# Mutations in a nanobody designed against a bacterial thioredoxin family protein

The target was a thioredoxin family protein from Gammaproteobacteria. Its binding site comprised one face of a helix, the loop after it and the edge of a β-strand.

Target sequence: MTRTLTVYSRTGCHLCEQLLAQLAHLDLPDDVSLVTVDVDTDPALRARFDVDVPVVALDDEILCCHFLDETALRQALNDG

Starting nanobody (VHH) sequence: EVQLVESGGGVVQPGRSLRLSCAASGFTFSKYGMHWVRQAPGKGLEWIGNIFGGGNTNYNPSLKSLVTISRDDSTNTLYLQMNSLRAEDTAIYYCARPRNKNVRTSGLPELLAYWGKGTLVTVSS

All structures were computed, and every binding outcome was inferred from them rather than measured. Residues are numbered sequentially along each chain, without an antibody numbering scheme.

The starting nanobody engaged the site through CDR3. Its Arg99 to Asn102 followed the target loop, Asn102 to Thr105 ran along the strand, and Glu110 and Leu111 met the helix. Each mutant was made from the running best, initially this design, and compared with it.

## The strand edge

The predicted effect of T105Q on binding, judged against the running best, was a reduction. Thr105 had rested against target Val35 and Thr36, whereas the glutamine mutant could not be placed reliably. A short, branched side chain may suit this strand better than a long, flexible one. Threonine was retained.

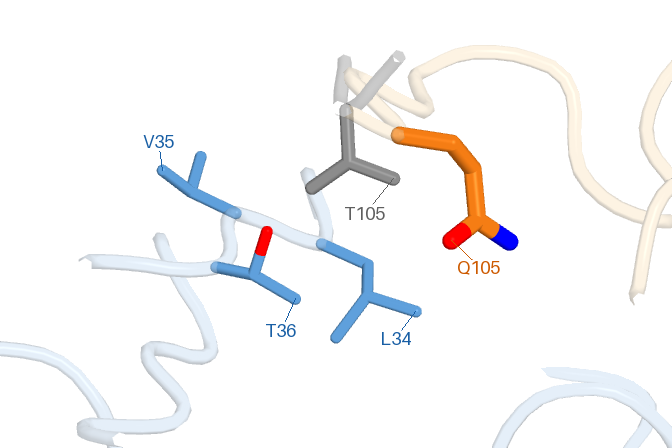
T105Q beside target Leu34, Val35 and Thr36, with the old side chain in gray, the new one in orange and target residues in blue. Throughout, dashed lines are the polar contacts of just the one model drawn; the text counts only contacts that most of the models share.

## The backbone of the target loop

After N100I, the predicted affinity for the target was much lower. Asn100 had hydrogen-bonded to the backbone of target Leu26 and Leu28 while lying against Asp27 and Leu28. The isoleucine side chain cannot form such bonds, which may explain why the mutant had no dependable binding mode.

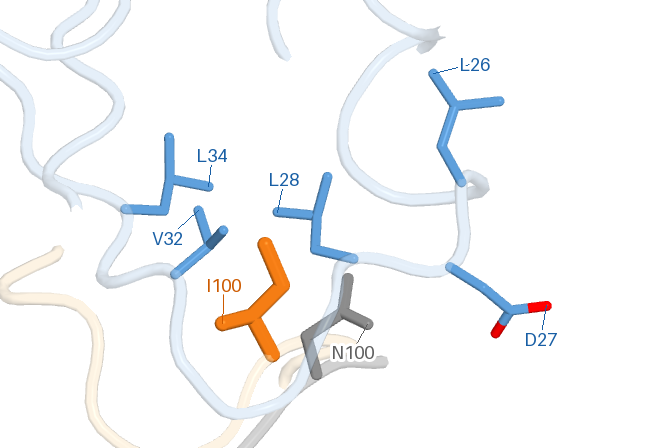
N100I laid onto the earlier design's pose, near target Leu26, Asp27 and Leu28.

Per the model, N100A probably impaired recognition of the target severely. Alanine removed the amide that had bonded to the target loop, and the nanobody's position became uncertain. Because alanine is small, lost bonding was a likelier cause than crowding.

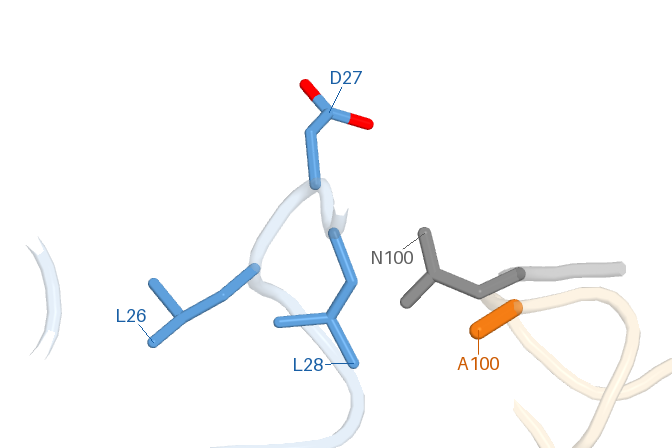
N100A superimposed on the earlier design's pose, with target Leu26, Asp27 and Leu28.

The computed effect of N100R on binding was a large reduction, with no reliable arrangement of the complex. Arginine can donate hydrogen bonds, but it was probably too long to meet the target backbone where asparagine had.

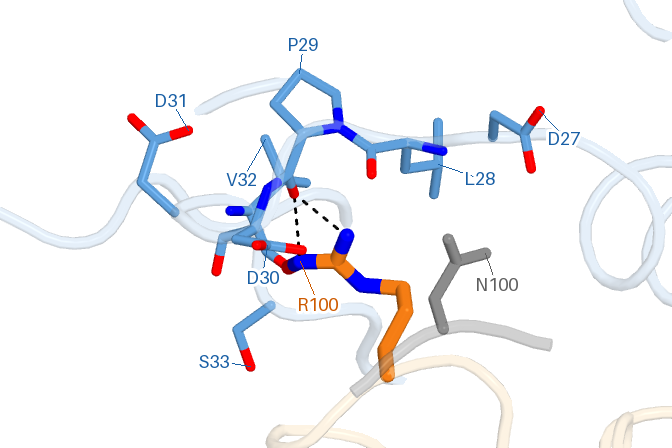
N100R beside the target segment from Asp27 to Ser33.

After N100E, the expected affinity was far lower, and placement was again uncertain. Glutamate lacks the donor group of asparagine and would bring negative charge near target Asp27. Together, the replacements suggested that the loop backbone required a short amide, and Asn100 stayed.

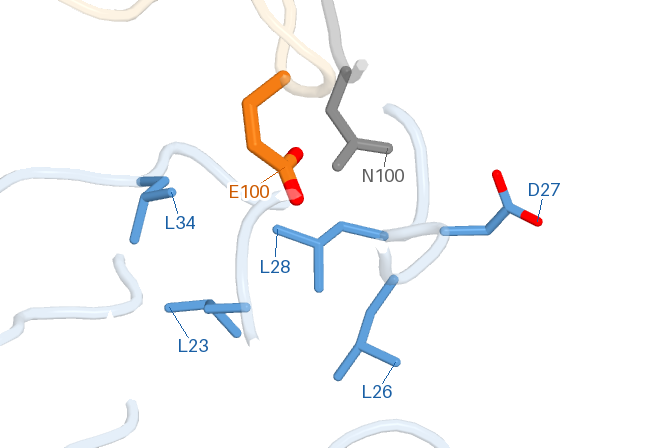
N100E laid onto the earlier design's pose, near target Leu26, Asp27, Leu28 and Leu34.

## The helix face and neighbouring strands

According to the model, E110R probably impaired recognition greatly. Glu110 had touched target Leu20 and sat near the like-charged Glu17, so a positive residue might have seemed complementary. The mutant could not be positioned with confidence, however, and the original contacts did not explain the loss. Glutamate was kept.

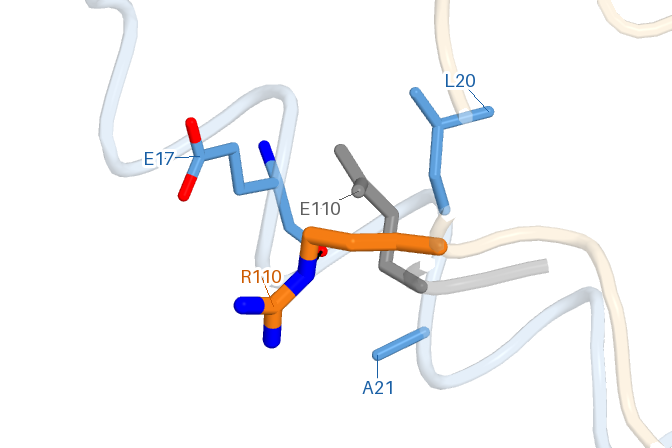
E110R with target Glu17, Leu20 and Ala21.

The predicted effect of A113V on binding was a large improvement. Ala113 had only grazed target Ala24, whereas valine sat against both Ala24 and His25 at the end of the helix. Its added methyl groups probably filled spare space there. Although nanobody Lys101 lost its packing against target Asp30, this mutant became the running best.

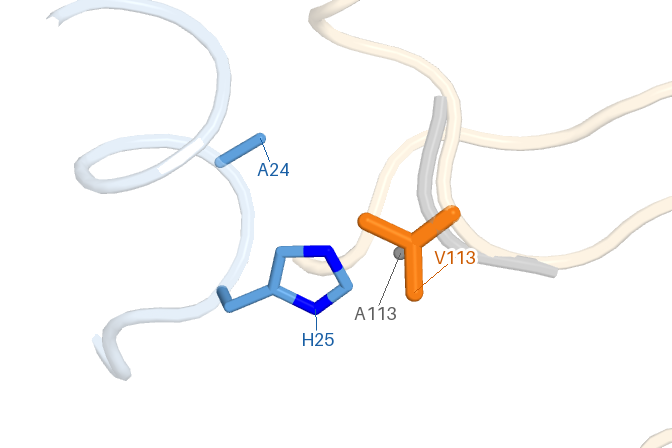
A113V with target Ala24 and His25.

After L108P, the modelled affinity was lower. Leu108 had contacted target Thr36, while proline met Leu20 on the helix. Nanobody Arg104 and Thr105 gained hydrogen bonds to target Thr36, and Lys101 regained its packing, but Thr105 no longer nestled against target Val35 and Thr36. Proline may have constrained CDR3 at a cost the new bonds did not repay, and it was not kept.

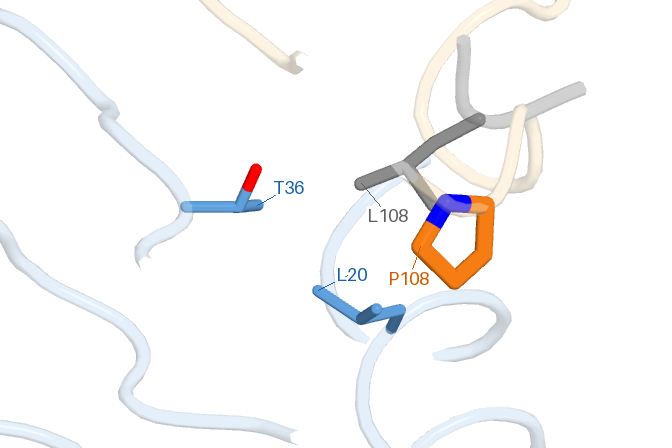
L108P with target Leu20 and Thr36.

Per the model, L108R probably enhanced recognition of the target. Arginine exchanged the contact with target Thr36 for one with Leu20 and hydrogen-bonded to Ser9, although nanobody Arg99 lost its bond to the backbone of target His25. Proline had also reached Leu20, so the benefit may have come from the flexibility and polar tip of arginine. The running best became L108R/A113V.

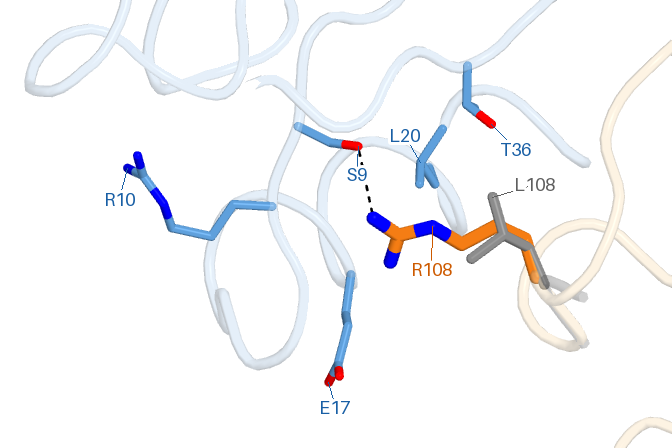
L108R among target Ser9, Arg10, Glu17, Leu20 and Thr36.

## The ends of the target loop

Judged against the new running best, the predicted effect of N102R on binding was a large reduction. Asn102 had hydrogen-bonded to the backbone of target Asp30, touched Ser33 and paired its own backbone with that of Leu34. The mutant had no well-defined placement, perhaps because arginine was too long for this junction of loop and strand.

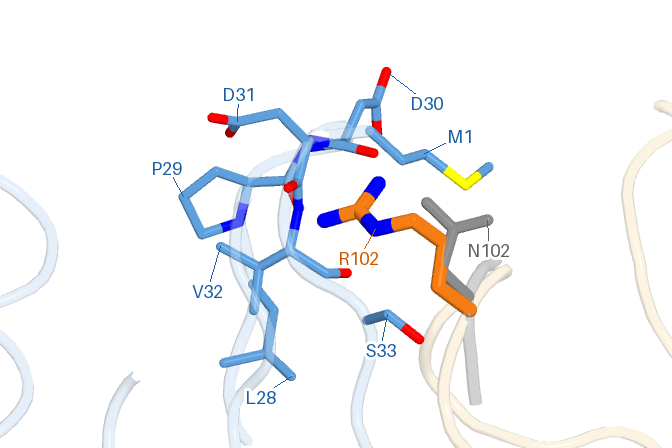
N102R laid onto the earlier design's pose, near target Met1 and Leu28 to Ser33.

After R99H, the computed affinity was lower. Arg99 had lain along target Ala24, His25 and Leu26 and formed a salt bridge with Asp27. Histidine kept the His25 contact and made a hydrogen bond to Asp27. Its shorter reach and largely neutral ring probably suited this acidic position less well, and arginine remained.

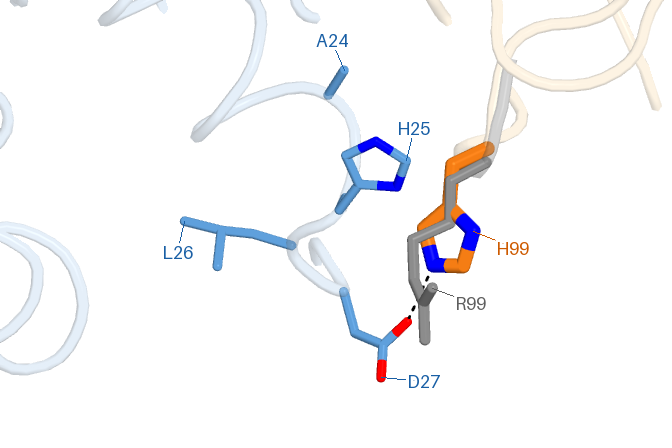
R99H with target Ala24, His25, Leu26 and Asp27.

The model indicated that N102L probably impaired recognition severely, leaving no trustworthy binding mode. Leucine is close to asparagine in size, but its side chain cannot bond to the backbone of target Asp30. Along with the arginine result, this suggested that both polarity and length mattered. Asn102 was retained.

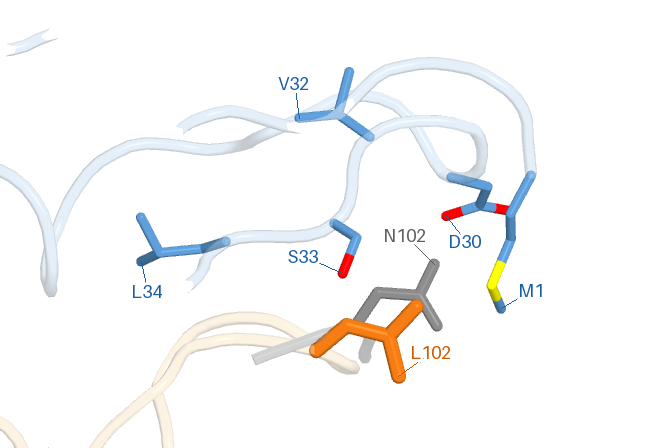
N102L superimposed on the earlier design's pose, near target Asp30, Val32, Ser33 and Leu34.

## The hydrophobic patch between helix and strand

The modelled effect of L111F on binding was a large reduction. Leu111 had sat among target Leu20, Ala24 and Leu34. Phenylalanine kept these neighbours and added Thr36, while nanobody Arg99 lost contact with target Ala24. The ring may have been too bulky to fit without disturbing its surroundings, and leucine stayed.

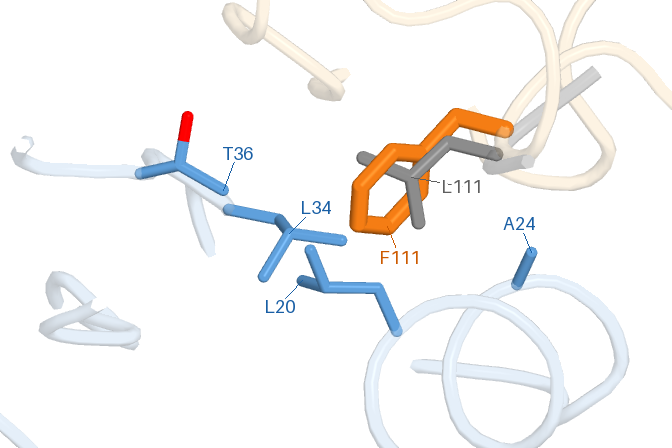
L111F among target Leu20, Ala24, Leu34 and Thr36.

## CDR2 and the interface periphery

After G53D, the predicted affinity for the target was higher. Neither glycine nor aspartate at this CDR2 position made a consistent target contact, although nanobody Thr105 gained one with target Leu34. An indirect influence on CDR3 was possible, but the contacts did not establish a cause. G53D/L108R/A113V became the running best.

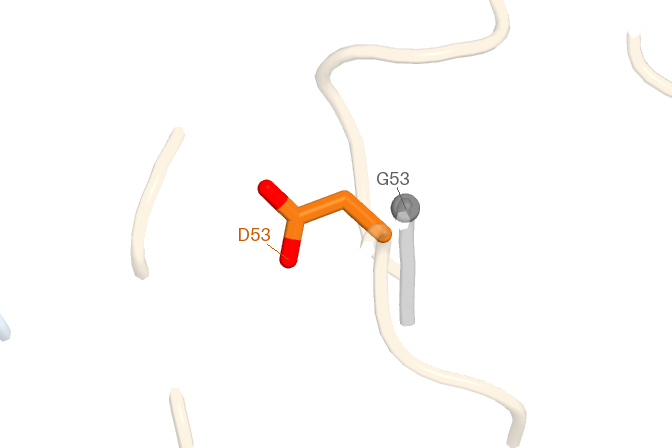
G53D, with no target residue close enough to be drawn.

## Side chains along the strand

Per the model, R104L probably impaired recognition of the target. Leucine preserved the backbone hydrogen bond to target Leu34 and added contact with Val35, and nanobody Arg108 gained contacts with target Arg10 and Thr36. However, nanobody Thr105 lost its packing along the strand, and Glu110 came near the negative charge of target Glu17. These shifts may have outweighed the gains, and Arg104 was kept.

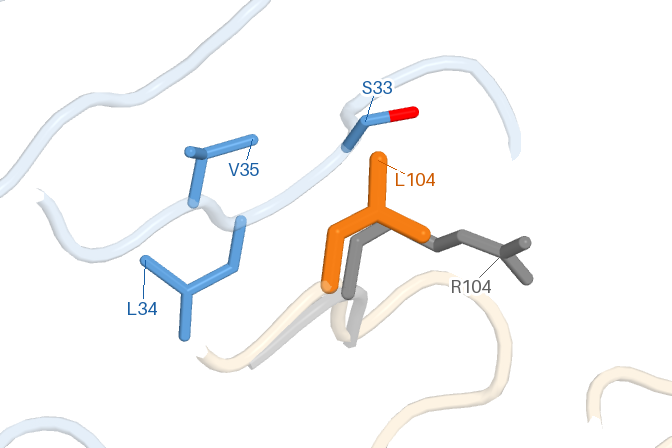
R104L with target Ser33, Leu34 and Val35.

The predicted effect of T105W on binding was a large reduction. Threonine had spanned target Leu34, Val35 and Thr36, whereas tryptophan reached only Thr36. Nanobody Arg108 also met Thr36, while Glu110 left target Ala21 and approached the charge of Glu17. As with glutamine, the larger side chain seemed to fit the strand poorly, and it was not carried forward.

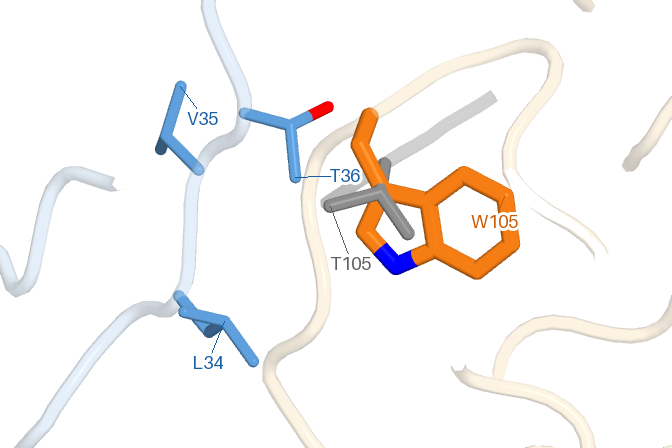
T105W with target Leu34, Val35 and Thr36.

## The helix end and adjoining patch

After R99Y, the expected affinity was lower. In the running best, Arg99 touched target His25 and formed the salt bridge with Asp27. Tyrosine instead lay against Leu26 and Asp27, and nanobody Asn100 lost its own Asp27 contact. Like the histidine mutant, this pointed to a role for the positive charge, and arginine was retained.

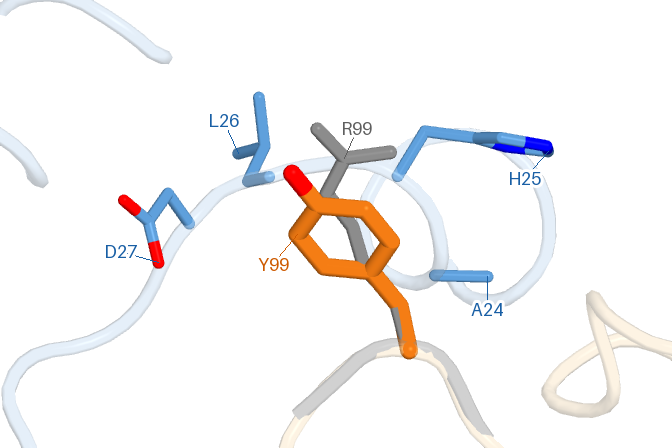
R99Y with target Ala24, His25, Leu26 and Asp27.

Per the model, L111F, now in the presence of G53D, probably impaired recognition severely. The ring added target Leu23 and Thr36 to the contacts leucine had made, but nanobody Thr105 lost its packing with target Leu34, as did Glu110 with target Glu17. Extra bulk again appeared to unsettle neighbouring residues, and the running best was unchanged.

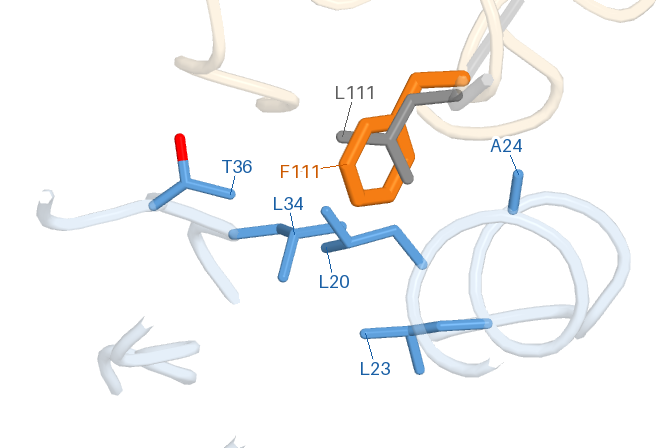
L111F among target Leu20, Leu23, Ala24, Leu34 and Thr36.

## The interface as a whole

The best design overall was G53D/L108R/A113V. It had a confidently modelled interface and was predicted to bind far better than the starting nanobody.

Final sequence: EVQLVESGGGVVQPGRSLRLSCAASGFTFSKYGMHWVRQAPGKGLEWIGNIFDGGNTNYNPSLKSLVTISRDDSTNTLYLQMNSLRAEDTAIYYCARPRNKNVRTSGRPELLVYWGKGTLVTVSS

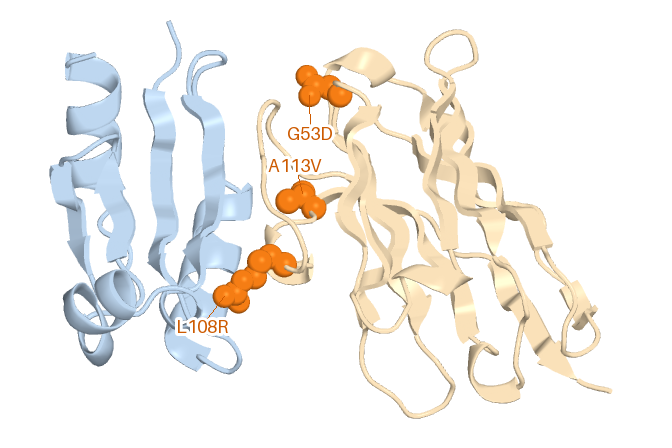
The final complex, with the target in pale blue, the nanobody in pale orange and side chains that differ from the start as orange spheres.

Along the target loop and strand, the predictions favored a CDR3 with closely fitted polar groups. Asparagines at nanobody positions 100 and 102 bonded to the loop backbone and tolerated none of the replacements tried. Arg99 paired with target Asp27, and Lys101, which was never varied, paired with target Asp30. Nanobody positions 102 and 104 made backbone bonds to target Leu34, with arginine preferred to leucine at 104 and a compact threonine preferred at 105.

Against the helix, the predictions favored moderately sized aliphatic side chains, leucine at nanobody position 111 and valine at 113, together with Glu110 and Arg108. Arg108 still touched target Leu20 in the final design, although its bond to Ser9 did not persist. Asp53 in the nanobody was also favored, without a steady target contact. The changes to avoid, on these predictions, were replacing either asparagine, removing the charge at 99, introducing arginine at 110 or proline at 108, and adding bulk at 105 or 111, even where the larger side chain reached more of the target.